Student: The target is a thioesterase family protein from a Bdellovibrionales bacterium, possibly just one domain of it: MKFSRELSCHFDLCDPAGILFYGQAFFICHQTIEEFVQHIGIHWEEWFANPKLSVPVRHAEAEYTLPIHAGDKFKAVLQLNKLGSSSVCFEVNLINSKGESCAKVTNIHVFIDRESGKKTNIPGSFEDRLRRYLSA

The starting binder is an antibody Fv: VH: QVQLQQSGAEVMKPGASVKISCKGTGYTSDSFFLEWVKQRPGHGLERIGEIDIEVGKTNYNEKFRGKATFTADKSSKTAYMQLSSLTSEDSAVYYCARLPGANDPESYWGQGTSVTVSS VL: DVLMTQTPLSLPVSLGDQASISCRSSQSLDDEYFDILLEWYLQKPGQSPKLLIYKVSNRVSGVPDRFSGSGSGTDFTLKISRVEAEDLGVYYCFQGSYLPWTFGGGTKLEIK

Modelled complex:
Amino acid sequence: MKFSRELSCHFDLCDPAGILFYGQAFFICHQTIEEFVQHIGIHWEEWFANPKLSVPVRHAEAEYTLPIHAGDKFKAVLQLNKLGSSSVCFEVNLINSKGESCAKVTNIHVFIDRESGKKTNIPGSFEDRLRRYLSA
Amino acid sequence: QVQLQQSGAEVMKPGASVKISCKGTGYTSDSFFLEWVKQRPGHGLERIGEIDIEVGKTNYNEKFRGKATFTADKSSKTAYMQLSSLTSEDSAVYYCARLPGANDPESYWGQGTSVTVSS
Amino acid sequence: DVLMTQTPLSLPVSLGDQASISCRSSQSLDDEYFDILLEWYLQKPGQSPKLLIYKVSNRVSGVPDRFSGSGSGTDFTLKISRVEAEDLGVYYCFQGSYLPWTFGGGTKLEIK
Repeated sequence: MKFSRELSCHFDLCDPAGILFYGQAFFICHQTIEEFVQHIGIHWEEWFANPKLSVPVRHAEAEYTLPIHAGDKFKAVLQLNKLGSSSVCFEVNLINSKGESCAKVTNIHVFIDRESGKKTNIPGSFEDRLRRYLSA
Repeated sequence: QVQLQQSGAEVMKPGASVKISCKGTGYTSDSFFLEWVKQRPGHGLERIGEIDIEVGKTNYNEKFRGKATFTADKSSKTAYMQLSSLTSEDSAVYYCARLPGANDPESYWGQGTSVTVSS
Repeated sequence: DVLMTQTPLSLPVSLGDQASISCRSSQSLDDEYFDILLEWYLQKPGQSPKLLIYKVSNRVSGVPDRFSGSGSGTDFTLKISRVEAEDLGVYYCFQGSYLPWTFGGGTKLEIK
């Protein structure tokens, strides 16, 4: 499956050339992950404010192929590229109104036990819900 | 304990369709991906794809797109795989299985269903 | 697709011998942030496959300690320190790291 949300390229997201500032791709990616977590039925606190569990970003990268101009509508489309025992790789693809990929953001999150500070297994209920969005 | 019981052997003619069932006991209703695996003599094991029996979501290996179709009956905890337009290449033993998840080192396999496509 | 190549295709042994089975992937399974999801299965004649080893080297509960898995990158090995009659059958490696998930071609462990 894929999760998507619609966005507008607002004035304040743009650089002086009138296109989406490259750094905004990471904010859009994380906001999309945040909405996705709730969409799959995980309460916000269970993922982001859990007293026993931390899910930090360990790696983030982006590739830019086409501009998104101020005032444009576009979609952020999320899927999982990889699901491990303690790690998940999200891919967020920013797609313009023509259906063209403009940017791809890849985030790797690792599940950490707060008490020990060491990586820990993804909770089984989280894993099952995440697996539905795993694709090639 | 999860146990997977498959339907019996099938002898089919080329061009026909066949539907294999896999009934599970000991399932929890909350989470169950069921895998389908093909084994031809001399070709080893080949994963066809999976179905999430809770929500009916399917995922196919591209190689089997259009060949295999997965369905499930949540109330009877039974998964089905239909193979269409049968050829001799479809002659195999087909397993339903729960393969290990990233955090679940358990696997459960059905007994296998032999499909023979004879000219 | 990640191709999993097993060698040998057939491994004749005497009971009590050490056995070693190799599995090579067409691309590295190493990852800085993900465990390697490489598994070993045994299929005895007339039976369904049974999981022995997961995540390269972890034995499933109830699997004898004479079975050991190792490896990284593209090269993985299953070793049996002292082969017993119940160990005979076909061994398969499997990678669950990259879609589509793939099995090796199998290695038949048989008596000389």

Where do they meet?

Tutor: Numbering runs sequentially along each chain. The heavy chain mostly faces a charged target helix bearing E127, D128, R131 and R132. The light chain covers the target's K82 to C89 stretch and neighboring strands, and reaches its C-terminal tail. Every structure here is modeled, and every verdict on binding is a prediction drawn from the modeled interface, not a measurement. Each trial is compared with the incumbent, the best design so far.

Student: What does light F34V, in CDR-L1, do?

Tutor: It is predicted to weaken binding greatly. F34 lies against the target's K82, L83, G84, S87, V88, C89 and I108, and with valine the complex has no reliable pose. Valine is hydrophobic too, but probably too short to cover that patch.

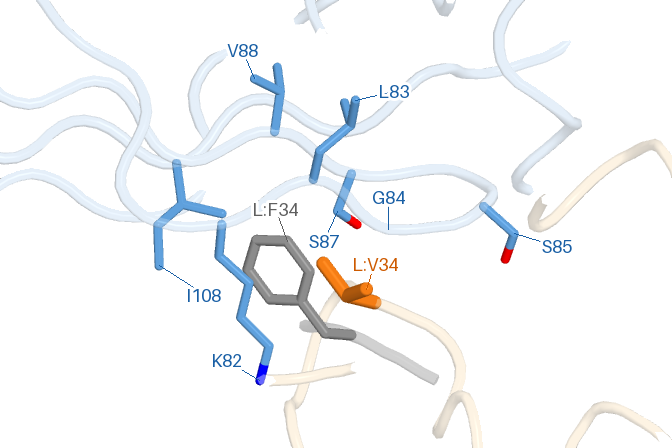
Light F34V overlaid on the incumbent's pose near target K82, V88 and I108, with the old side chain gray, the new one orange and target residues blue. Only one of the repeated predictions is pictured each time, with dashes for its possible hydrogen bonds; the text goes by what most predictions agree on, which may be fewer bonds.

Student: And heavy F33P, in CDR-H1?

Tutor: Binding is predicted to weaken sharply. F33 rests on the target's R131 and R132, whose long, flat-tipped side chains suit an aromatic ring. The proline variant finds no trustworthy pose, perhaps because it removes the ring and also constrains the backbone.

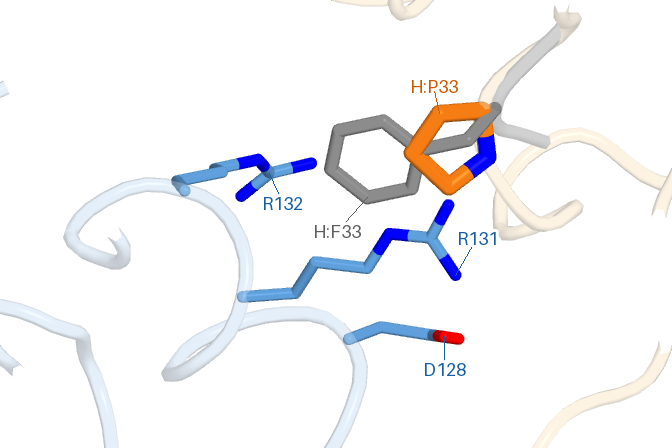
Heavy F33P overlaid on the incumbent's pose, with target D128, R131 and R132.

Student: What about light S97T, in CDR-L3?

Tutor: That is predicted to weaken binding severely. S97 only grazes the target's K82, yet with threonine the placement of the binder becomes uncertain. So faint a contact doesn't explain the result.

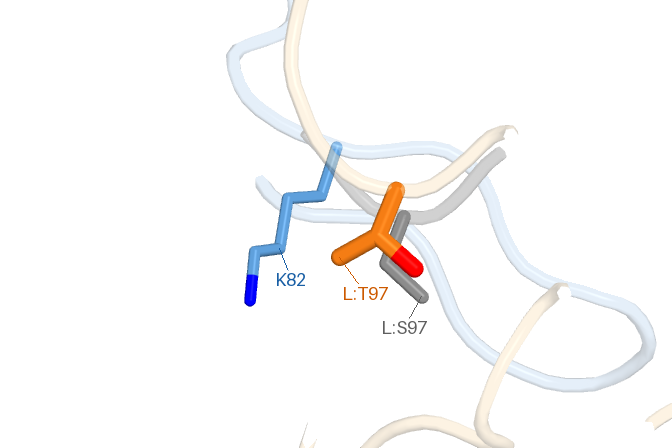
Light S97T beside target K82.

Student: How does heavy D30E with heavy N103S fare?

Tutor: The pair is predicted to strengthen binding and becomes the incumbent. In CDR-H3, N103 lay against the target's S85, N121 and E127 and hydrogen-bonded to its I122 backbone. S103 keeps the N121 and I122 contacts and hydrogen-bonds to E127 through both backbone and side chain. In CDR-H1, D30 brushed target R132, while E30 has no lasting partner, and heavy S31 leaves target D128. A small hydroxyl may suit position 103, but neither mutation is tested alone.

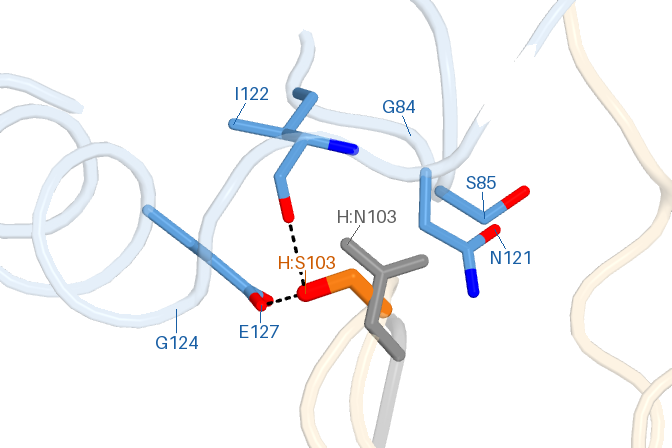
Heavy N103S among target S85, N121, I122 and E127.

Student: What happens with heavy T28S?

Tutor: Strengthened binding is predicted, so it is carried forward. Neither residue at this CDR-H1 position holds a contact with the target. Nearby, though, heavy F32 gains a backbone hydrogen bond to target D128, and heavy F33 settles against the same residue. The loop may seat better on the helix, although heavy R98 also comes close to the like-charged target R131.

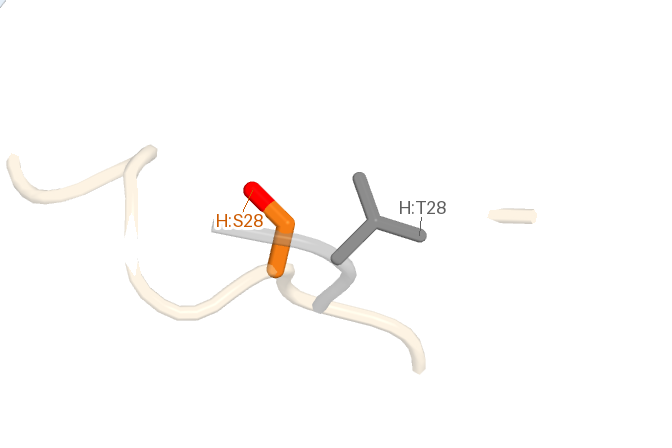
Heavy T28S, with no target residue near enough to draw.

Student: And light G96K, in CDR-L3?

Tutor: It is predicted to strengthen binding and joins the incumbent. Neither glycine nor lysine steadily touches the target. Elsewhere, the hydrogen bond from heavy S103 to the target's I122 backbone reappears, heavy R98 no longer crowds target R131, and light W101 loses target L134. Any benefit seems indirect, perhaps through loop positioning.

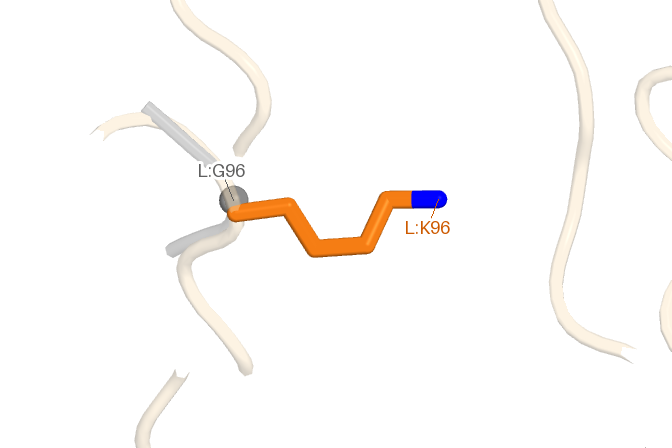
Light G96K, with no target residue within drawing range.

Student: What does light W101E do in that loop?

Tutor: Predicted binding is essentially unchanged, and the incumbent stays. The tryptophan lay against target R131, and glutamate forms a salt bridge with it instead. However, heavy E35 loses its own bridge to R131, so the new charge may simply replace an existing partner.

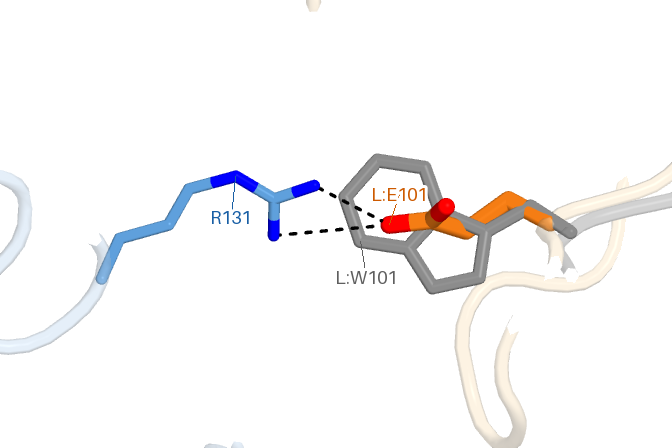
Light W101E next to target R131.

Student: What about heavy F32L together with light S97T?

Tutor: They are predicted to weaken binding and are dropped. F32 had a backbone hydrogen bond to target D128 and covered D128 and R132, whereas leucine only skims D128. T97 grazes target K82 as serine did, but light Y98 loses its hold on that lysine. Losing the ring plausibly matters, though S97T also fared poorly alone on the starting design.

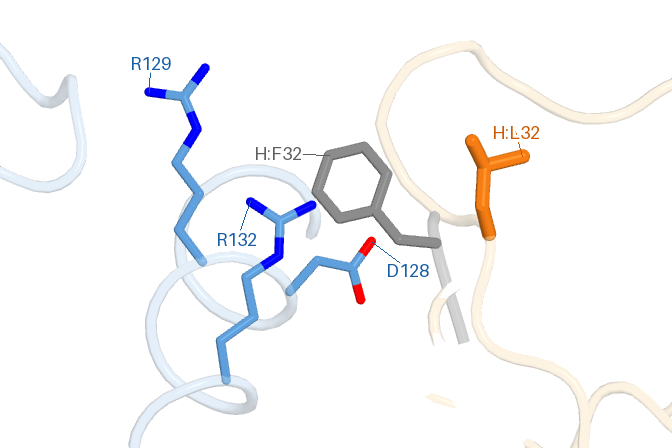
Heavy F32L with target D128, R129 and R132.

Student: And light Y98H with light L99M?

Tutor: There is little predicted difference, so the incumbent stands. Y98 leaned on target K82 and hydrogen-bonded to it, while histidine makes no stable contact. L99 sat against L134 and A136 in the target's tail, while methionine just brushes S135 and A136. These CDR-L3 contacts appear to be relatively dispensable.

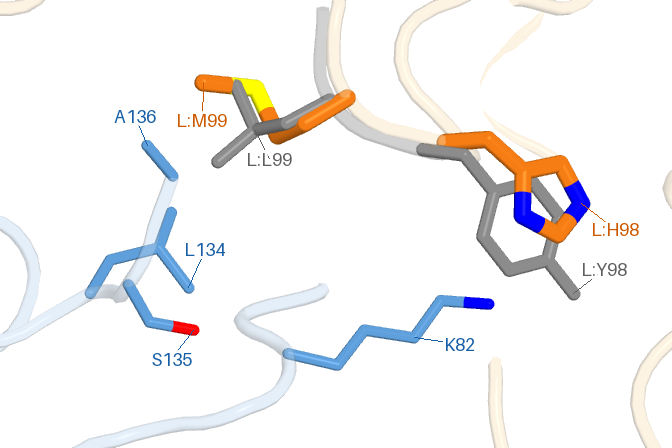
Light Y98H and L99M with target K82, L134, S135 and A136.

Student: How does heavy A102L with light S97E turn out?

Tutor: The combination is predicted to weaken binding greatly. In CDR-H3, A102 nestled against target S85 and N121, with backbone hydrogen bonds to N121 and E127. Leucine keeps the E127 bond but leaves N121, spreading onto L83 and G84. E97 gains a salt bridge to target K82, yet light Y98 loses that lysine and heavy E30 loses a hydrogen bond it has formed to the target's S125 backbone. The new bridge apparently cannot compensate.

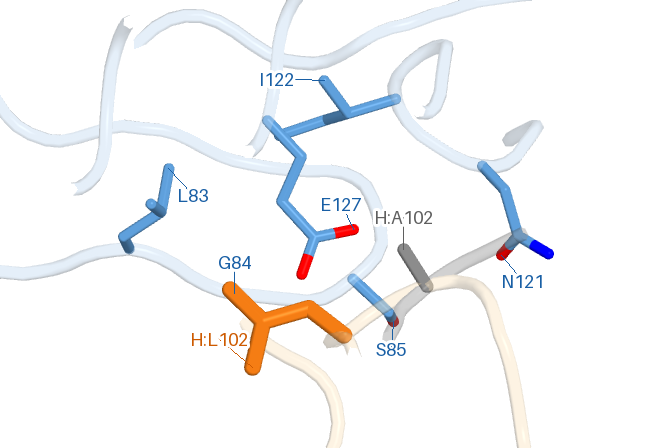
Heavy A102L among target L83, G84, S85, N121 and E127.

Student: What if heavy A102L comes with heavy K57R?

Tutor: That pair is predicted to weaken binding. Leucine again trades target N121 for L83 and G84. In CDR-H2, K57 touched target M1 and R132 and hydrogen-bonded to the R132 backbone, while arginine retains only M1. Heavy S31 gains helix contacts, but heavy E30 and F32 lose their hydrogen bonds. Bulk at 102 may shift the heavy chain, although the leucine is never isolated.

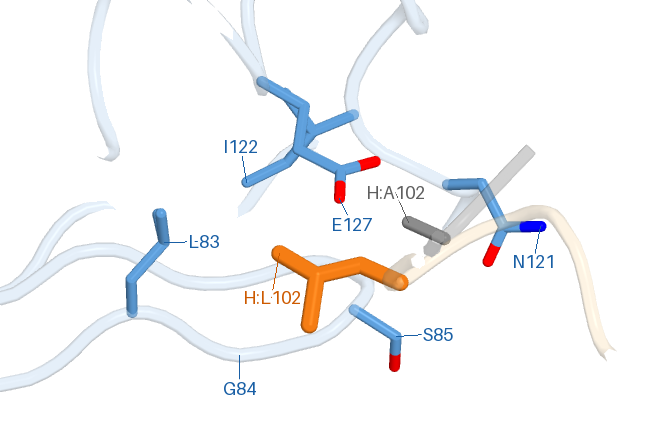
Heavy A102L with target L83, G84, N121, I122 and E127.

Student: What about heavy R98Y and heavy S103L, both in CDR-H3?

Tutor: A large weakening is predicted. In the incumbent, R98 forms a salt bridge with target D128, and tyrosine offers no steady contact in return. L103 touches target S85, N121, I122 and E127 but gives up serine's hydrogen bond to the I122 backbone. Heavy F32 also comes off D128. The added nonpolar surface seems a poor exchange for those polar links.

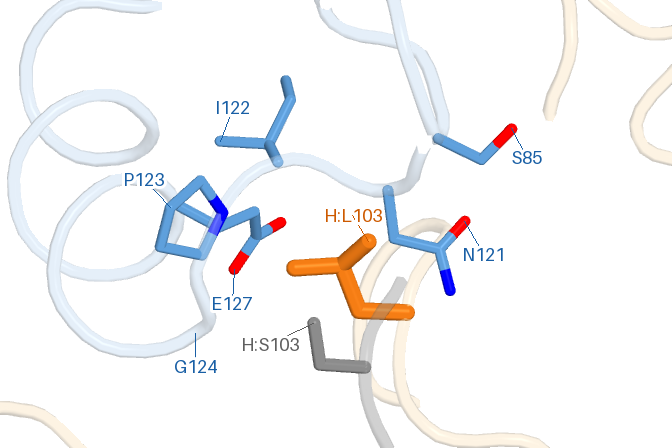
Heavy S103L among target S85, N121, I122 and E127.

Student: And heavy A102E alone?

Tutor: It is predicted to weaken binding drastically. Glutamate still touches target S85 and N121, but it loses the backbone bond to N121 and brings its negative charge close to target E127. The heavy E30 and F32 hydrogen bonds vanish, as they did with A102L and K57R. That suggests size is a problem here, with repulsion adding to it.

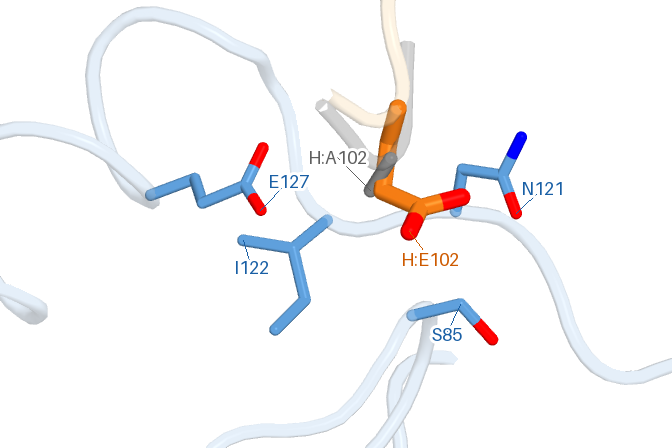
Heavy A102E beside target S85, N121, I122 and E127.

Student: What do heavy S103Q and light D35Q do?

Tutor: Together they are predicted to weaken binding. Q103 keeps the hydrogen bond to the target's I122 backbone, adds one to the N121 backbone and touches P123. In CDR-L1, Q35 still hydrogen-bonds to target S85, but without aspartate's charge it loses the salt bridge to K119. That is a plausible cause, though heavy E30 also loses its bond to target S125, and the two mutations can't be separated.

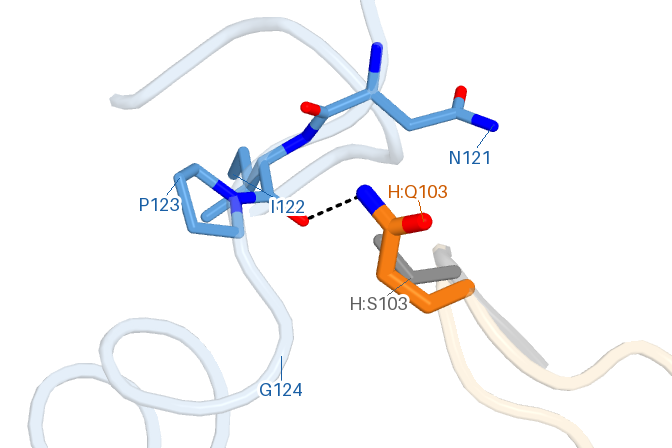
Heavy S103Q with target N121, I122, P123 and G124.

Student: And heavy E50R with light F34N?

Tutor: Binding is predicted to weaken greatly, and the incumbent remains. In CDR-H2, E50 formed a salt bridge with target R131, so arginine turns attraction into likely repulsion. N34 hydrogen-bonds to the target's S85 to S87 turn but abandons most of the patch phenylalanine covered, including V88, C89 and I108. Either could be costly, and the second echoes F34V.

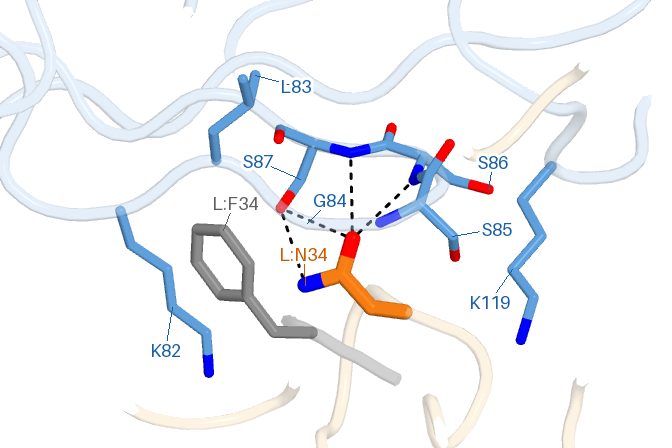
Light F34N with target K82, G84, S85, S86 and S87.

Student: Which design comes out best overall?

Tutor: The one carrying heavy T28S, D30E and N103S plus light G96K. It has a confidently modeled interface and is predicted to bind far more strongly than the start: VH: QVQLQQSGAEVMKPGASVKISCKGTGYSSESFFLEWVKQRPGHGLERIGEIDIEVGKTNYNEKFRGKATFTADKSSKTAYMQLSSLTSEDSAVYYCARLPGASDPESYWGQGTSVTVSS VL: DVLMTQTPLSLPVSLGDQASISCRSSQSLDDEYFDILLEWYLQKPGQSPKLLIYKVSNRVSGVPDRFSGSGSGTDFTLKISRVEAEDLGVYYCFQKSYLPWTFGGGTKLEIK

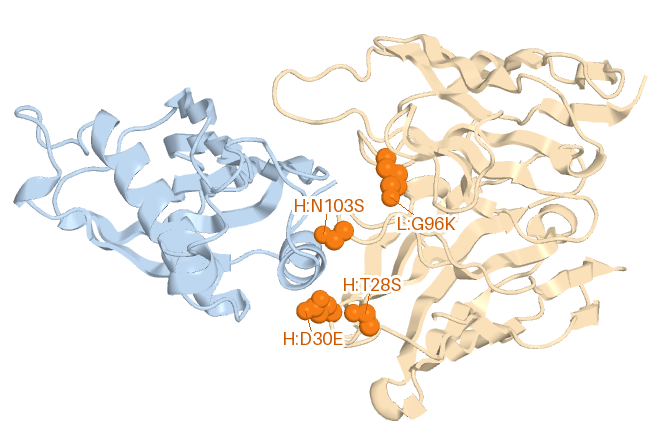
The whole final complex, with the target pale blue, the binder pale orange and side chains that differ from the start as orange spheres.

Student: So what does this target want from a binder?

Tutor: The predictions favor a large aromatic at light 34 over the target patch around V88 and I108, and aromatics at heavy 32 and 33 against the helix. They favor matched charges: heavy E35 and E50 for target R131, heavy D52 for R132, heavy R98 for D128, light D31 for K82 and light D35 for K119, though these bridges are not tested singly.

At the CDR-H3 tip, the models prefer alanine at heavy 102 and a small hydrogen-bonding residue at heavy 103. Heavy S28 and light K96 appear to help indirectly, while light 98, 99 and 101 tolerate the changes tried.

The predictions argue against shrinking light F34, proline at heavy 33, bulk or negative charge at heavy 102, a positive charge at heavy 50, and threonine or glutamate at light 97.